Interviewer: The target is the phage terminase small subunit, P27 family.

Target sequence: MAKLKKPASIAKDEFKSQKFDELTQGRNFTASDIPTLAMLCHWHQIAQQCIDDMQTQDGIQVAYMNKLDDLKALPQIAVLKQASAEIRALNKQLGINDQAQNQDKKKTKKASLLTLVVKDRAKKSGGA

Starting minibinder sequence: NKKIPVIMRLVDKDGDPDKPIKLIGYPKEPKKMAKEMYEIGEIMSQVLLDVYGIDTDPVIEPN

Co-folded model of the target and the binder:
Amino acid sequence: MAKLKKPASIAKDEFKSQKFDELTQGRNFTASDIPTLAMLCHWHQIAQQCIDDMQTQDGIQVAYMNKLDDLKALPQIAVLKQASAEIRALNKQLGINDQAQNQDKKKTKKASLLTLVVKDRAKKSGGA
Amino acid sequence: NKKIPVIMRLVDKDGDPDKPIKLIGYPKEPKKMAKEMYEIGEIMSQVLLDVYGIDTDPVIEPN
């Protein structure tokens, strides 16, 4: 399928450029979709940065103990919740949800996405 | 450390169950705090689905 021309803000950012390619591969978007696609790439980047910030050698730290020994969610959780909601809304606006709604369309393997998240962290058991 | 971490595991339904996504918290009383970790885990499960397309089942183990 035809590749859309990336806006400069997307093309200059390696993460956003790769995400744009992933989102548009195998789908028919037009130039009028570009602002929505750019926003979607932005929210994906925000979500990934939050995950990266919470990553530890033992897993994703989602909570901490405050001064009163209460368990509190890390501030990134609220940002992730917002990013997730924005991504869900933008996917629906773009029609991307149909790949996950009916039956799993293959094309982008879930295992590949999980491996990409783990691999992009360069995280191993005990990694920095 | 005198606090026992709660590690909630989110297991990818299509993935390797031996490689869960681990969510870590440090509750004062693991049984009592499981409720809060469960709530955070539901948020993270939805995030993983919306952002990465990973459908997970949460499993909570206090230790």

Designer: All structures and binding effects here are computed predictions, with no experimental measurement behind them.

Interviewer: The first candidate changes the binder by K3N, Q46R and Y52F. K3 grazes target M65, Q46 brushes target S84 and R88, and Y52 hydrogen-bonds to target Q48. Is this an upgrade?

Designer: Yes, a predicted upgrade, and all three changes carry forward. N3 meets target Y64, F52 lies against target Q48 and I51, and R46 sits near the like-charged target R88. The pose shifts, so the binder's first strand replaces its second in pairing with the target's backbone. That pairing may explain the gain, but no single change can be credited.

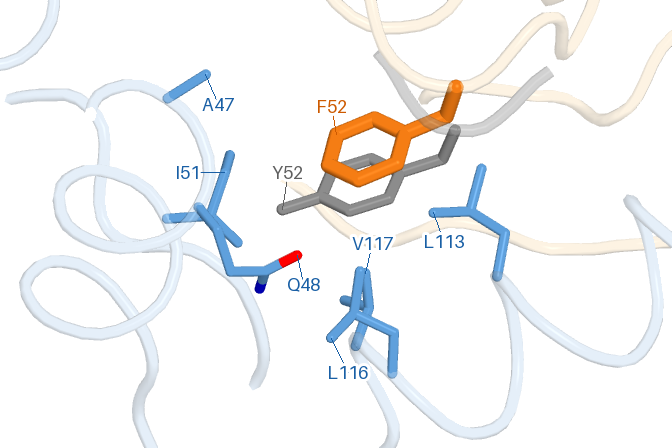
Y52F near target Q48 and I51, with the old side chain gray, the new one orange and target residues blue. Throughout, dashed lines are the polar contacts of just the one model drawn; only those that persist from model to model count as bonds in the text.

Interviewer: Binder K2, in a loop, only skims target K67. How would you describe the impact of K2P on binding?

Designer: Positive, most likely, so it joins the best design so far. P2 rests against target K67. Proline restricts the backbone, which may steady the loop leading into the first strand.

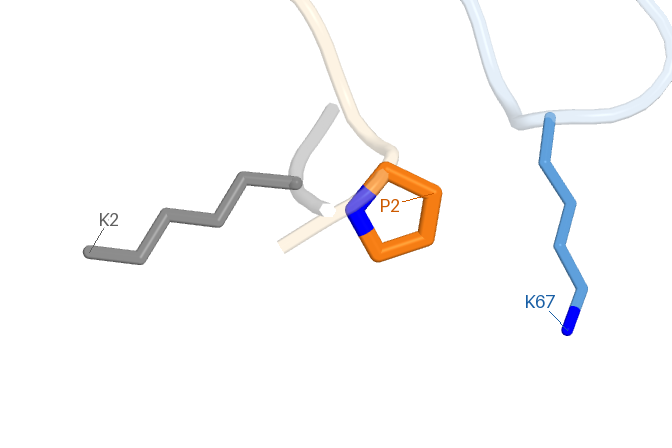
K2P beside target K67.

Interviewer: Next come P2K, N3L and M8L. P2 and N3 touch target K67 and Y64, while M8 pairs with target I60's backbone and contacts V62. What do these do to affinity?

Designer: They lower it, by prediction. L3 and L8 preserve the old contacts, but K2 only grazes target M65 and N66. Undoing the helpful proline is a plausible cause.

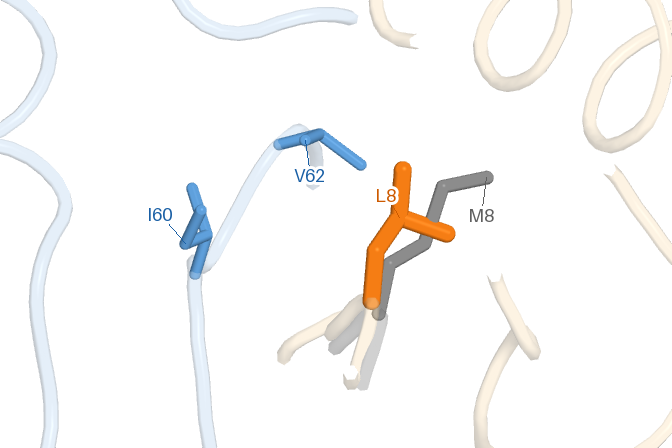
M8L beside target I60 and V62.

Interviewer: Binder P2 touches target K67, R9 hydrogen-bonds to target D58's backbone, and V51, on the helix, nestles against target A47 and I87. Is P2N with R9D and V51Q an upgrade?

Designer: No, a large predicted downgrade. No reliable pose emerges, so there are no new contacts to read. Possibly D9 repels target D58, or polar Q51 suits its nonpolar site poorly.

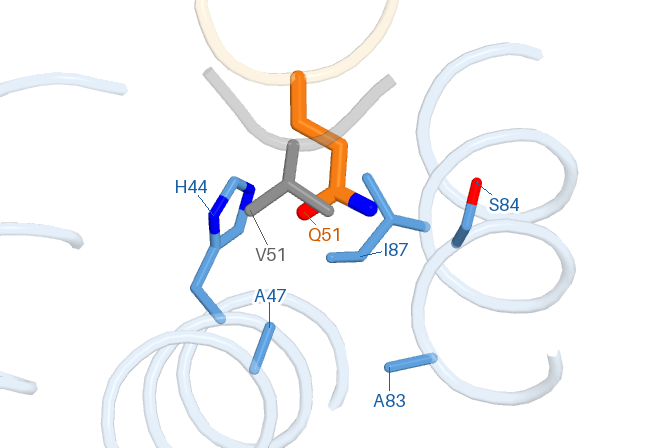
V51Q laid onto the earlier design's pose, near target A47 and I87.

Interviewer: Binder I21, on the second strand, touches target K110. On the helix, M33 meets target M65, D69 and L71, and V47 meets target L80. How would you describe the impact of I21L, M33Y and V47A?

Designer: Positive, the predictions say, and this becomes the best design so far. Y33 lies against target M65 and L71 and hydrogen-bonds to D69's backbone. Binder A47 still reaches target L80, while L21 has no lasting contact. Tyrosine's combination of ring and hydroxyl may help, though its effect isn't isolated.

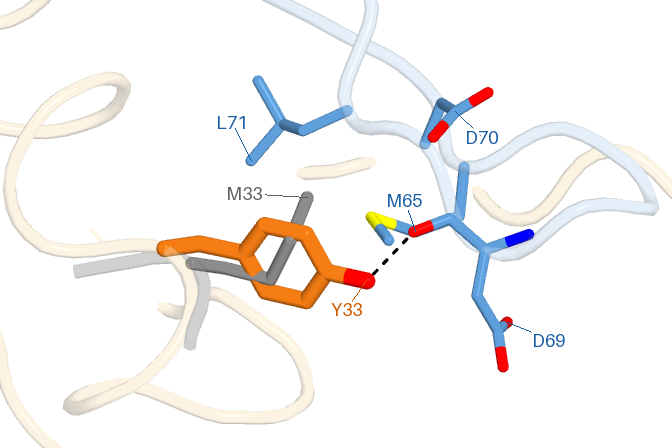
M33Y among target M65, D69 and L71.

Interviewer: Binder L48 brushes target L116, V51 contacts target A47 and I87, and F52 contacts target Q48 and I51. What do L48S, V51L and F52M do to affinity?

Designer: They sharply lower predicted affinity. The pose moves, L51 meets target H44 instead, and neither S48 nor M52 holds a contact. This end of the helix probably depends on a close fit.

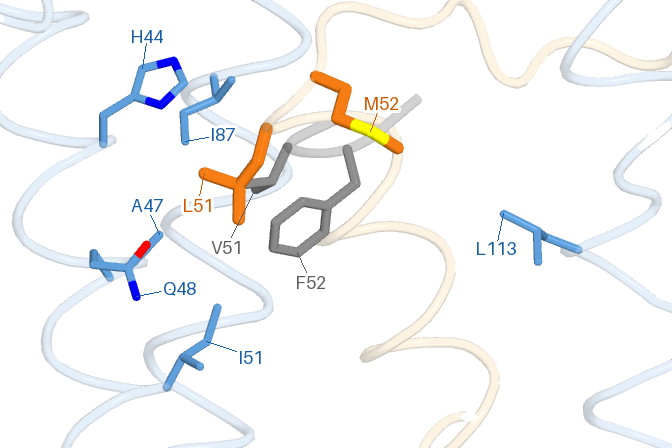
V51L and F52M near target H44, A47, Q48, I51 and I87.

Interviewer: Binder I4 lies against target M65 and pairs with its backbone, I7 covers target G59, I60 and Q61, and M37 touches target L71. Is I4S with I7T and M37L an upgrade?

Designer: No, a steep computed downgrade. The new residues keep most contacts, but binder R9 loses its bond to target D58, and binder K28 its salt bridge to target D69. Small polar side chains may support the paired strand less well.

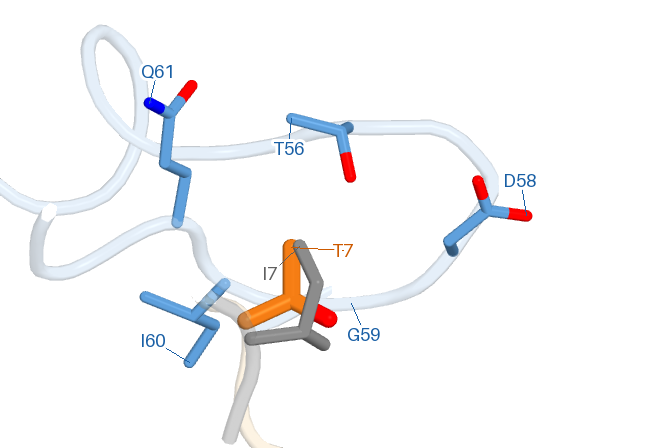
I7T beside target G59, I60 and Q61.

Interviewer: In the binder's loops, D18 forms a salt bridge with target K106 and P27 has no stable partner. Helix residue E36 skims target L71. How would you describe the impact of D18Y, P27I and E36F?

Designer: Strongly negative, most likely. F36 spreads over target A63, L71, K72 and A73, Y18 meets target K109, and I27 stays unengaged. The pose shifts and the salt bridges to target K106 and D69 disappear, which may outweigh the added packing.

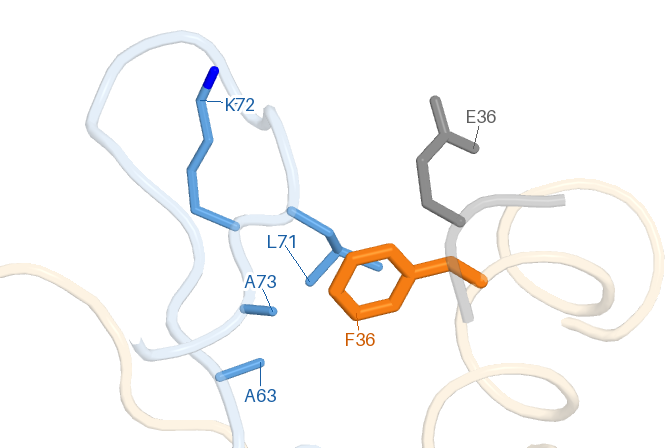
E36F among target A63, L71, K72 and A73.

Interviewer: Binder I4 and I7 line the target's strand, and helix residue M44 sits among target I60, V62, I77 and L80. What do I4S, I7T and M44Y do to affinity?

Designer: They are predicted to lower it greatly. Y44 gains target M54 but loses I77, S4 and T7 disengage, and the binder's second strand takes over the pairing. Either a weakened first strand or the bulky ring could drive that shift.

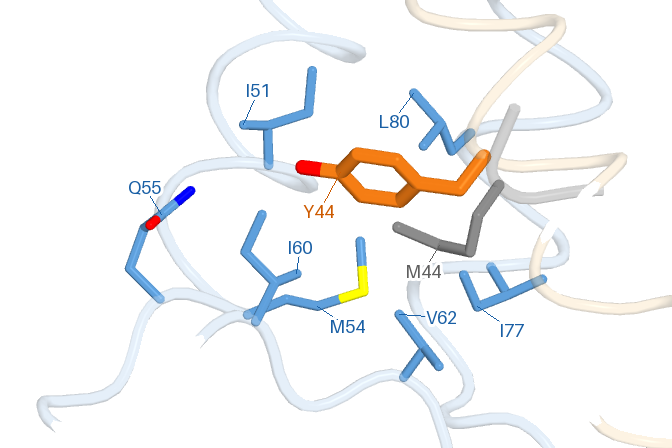
M44Y near target M54, I60, V62 and L80, with the old binder laid onto the new pose.

Interviewer: Another candidate combines I4S and M44Y, at those same sites, with D55E, where the binder's loop has no steady contact. Is that an upgrade?

Designer: No, a major downgrade in the predictions. E55 gains a salt bridge to target K106 and S4 holds target M65, but Y44 loses target V62 and I77. Flexible methionine may fit that hollow better, although I4S could also account for the loss.

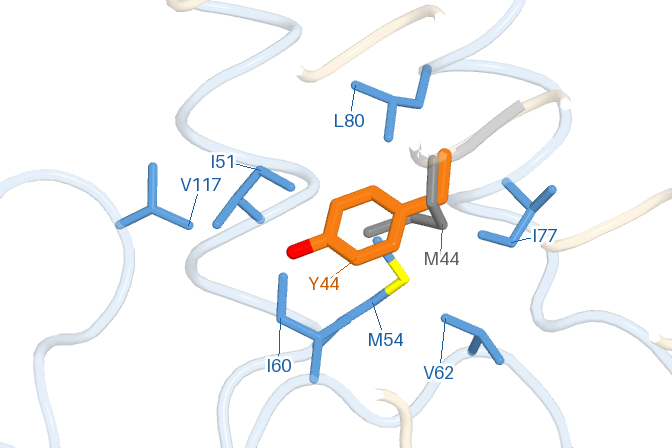
M44Y among target I60, V62, I77 and L80.

Interviewer: Binder I7 covers target G59 through Q61, L10 touches target L116 and V117, and D12 has no regular partner. How would you describe the impact of I7E, L10A and D12E?

Designer: Negative, most likely. E7 hydrogen-bonds to target T56 but sits near the negative D58, A10 scarcely reaches target L116, and E12 stays free. Charge repulsion and lost nonpolar contact are both plausible causes.

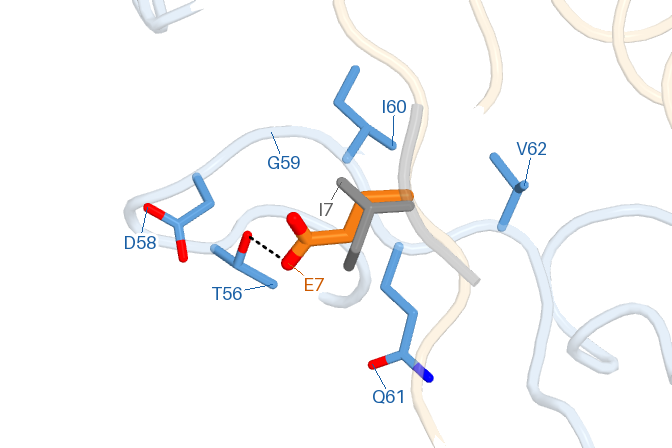
I7E near target T56, D58, I60 and Q61.

Interviewer: Binder M8 contacts target I60 and V62, K22 is unengaged, and R46 sits near target R88. What do M8V, K22E and R46Q do to affinity?

Designer: They lower the modelled affinity. V8 keeps the backbone pairing, E22 stays unengaged, and Q46 removes a like-charge encounter. Binder M44 loses target L80, but the contacts offer no clear explanation.

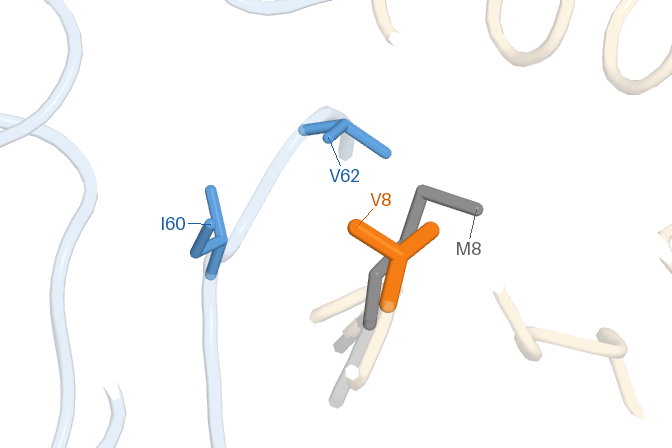
M8V beside target I60 and V62.

Interviewer: On the binder's helix, M37 touches target L71, L49 has no lasting contact, and F52 meets target Q48 and I51. Is M37E with L49F and F52Y an upgrade?

Designer: No, an expected downgrade. Y52 adds a hydrogen bond to target Q48 and F49 finds no partner, while E37 only grazes target L71. Placing a charge beside that leucine may be the cost.

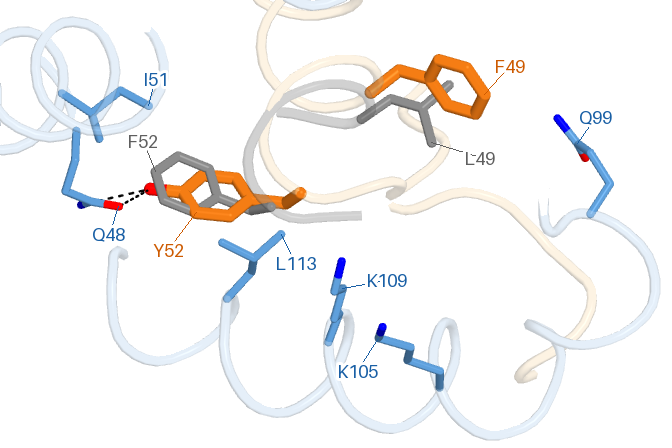
F52Y and L49F with target Q48, I51, K109 and L113.

Interviewer: Binder N3 touches target Y64, I7 lines target G59 through Q61, and Y33 engages target M65, D69 and L71. How would you describe the impact of N3K, I7T and Y33P?

Designer: Negative, by prediction. K3 and T7 retain their partners, but P33 holds none, and binder K28 loses its salt bridge. Proline removes the ring and hydroxyl, and may also distort the helix.

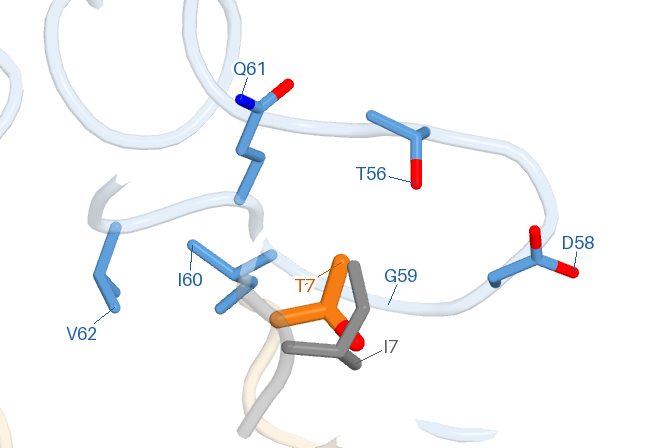
I7T near target D58, G59, I60 and Q61.

Interviewer: Binder I4 holds target M65 through both packing and backbone pairing. What does I4S alone do to affinity?

Designer: It lowers computed affinity sharply, and S4 makes no stable contact. Serine may be too small and flexible to secure this end of the strand. This change could explain much of the loss in the earlier candidates containing it, even though some kept the contact.

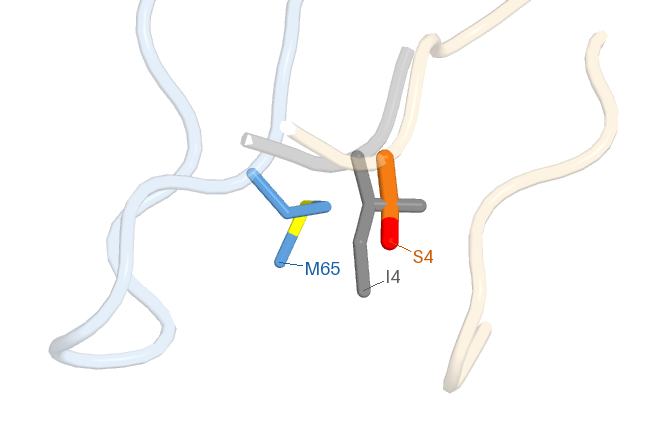
I4S beside target M65.

Interviewer: Binder N3 touches target Y64, R46 neighbors target R88, and binder A47 meets target L80. Is N3Y with R46Q and A47V an upgrade?

Designer: No, more of a predicted sidegrade, so it isn't kept. Y3 adds target N66, and Q46 and V47 both reach target S84, while binder M44 loses target I60. Unless effects cancel, the earlier changes at binder positions 46 and 47 probably matter little.

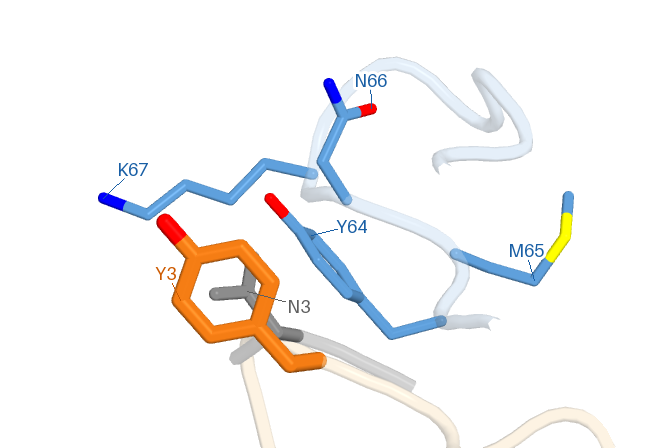
N3Y near target Y64 and N66.

Interviewer: Binder I7 lines target G59 through Q61, Y33 bonds to target D69's backbone, and I40 contacts target V62 and A73. How would you describe the impact of I7Q, Y33W and I40Y?

Designer: Very negative, most likely. Q7 hydrogen-bonds to target T56 and Y40 adds target A63 and L71, but W33 loses the bond to target D69. The pose shifts and binder M44 leaves target I77, perhaps because the larger rings displace the helix.

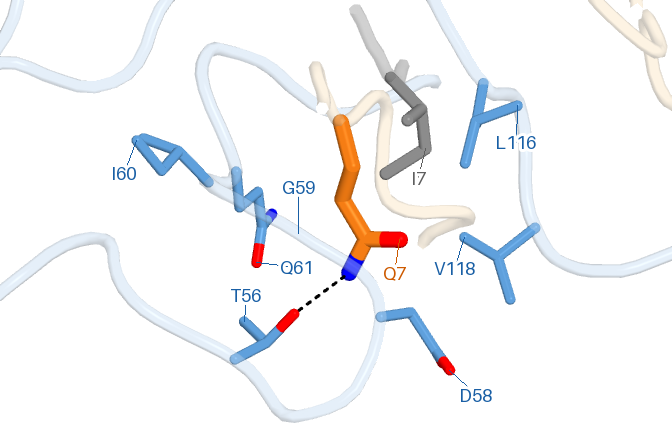
I7Q near target T56, D58, I60, Q61 and L116.

Interviewer: Binder I4 pairs with target M65, E42 has no settled contact, and F52 meets target Q48 and I51. What do I4E, E42K and F52Y do to affinity?

Designer: Nothing meaningful; predicted affinity holds steady, and the changes aren't kept. E4 preserves both pairing and packing with target M65, Y52 hydrogen-bonds to target Q48, and K42 stays free. Glutamate's longer side chain may supply support that serine cannot.

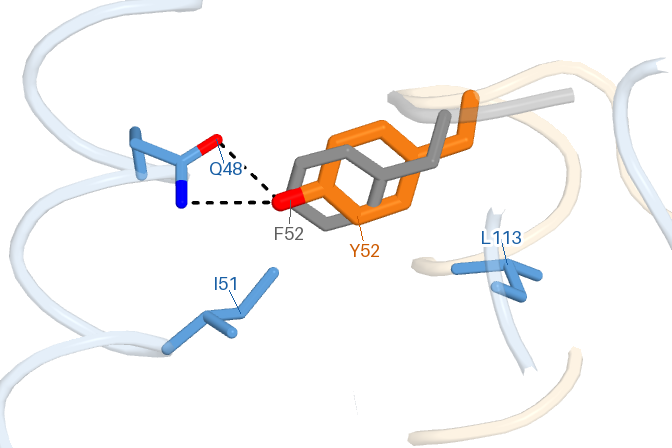
F52Y beside target Q48, I51 and L113.

Interviewer: Which design is best overall?

Designer: The one carrying K2P, K3N, I21L, M33Y, Q46R, V47A and Y52F. It is predicted to bind far better than the start, with a confidently modelled interface.

Final sequence: NPNIPVIMRLVDKDGDPDKPLKLIGYPKEPKKYAKEMYEIGEIMSRALLDVFGIDTDPVIEPN

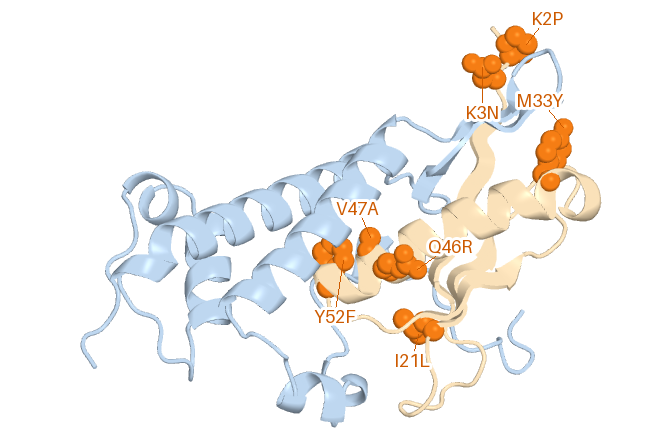
The final complex, with the target pale blue, the binder pale orange and side chains that differ from the start as orange spheres.

Interviewer: What does this target want from a binder?

Designer: The predictions favor a strand, binder residues 4 to 8, paired with the target's backbone from I60 to M65. Proline helps at binder position 2, and position 4 takes isoleucine or, apparently, glutamate. Every candidate replacing binder I7 fares worse, though always alongside other changes.

They also favor a closely fitting, largely nonpolar helix face. That means Y33 and M37 against target L71, I40 and M44 around target V62, V51 against target A47 and I87, and an aromatic ring at position 52 against target Q48 and I51. Binder K28 and D50 add salt bridges to target D69 and R88.

The clearest thing to avoid is serine at binder position 4. Combined changes also argue against proline at 33, charge at 37, bulky rings at 36, 40 or 44, and acidic side chains near target D58. In these predictions, extra contacts seldom make up for disturbing the strand pairing or the seating of the helix.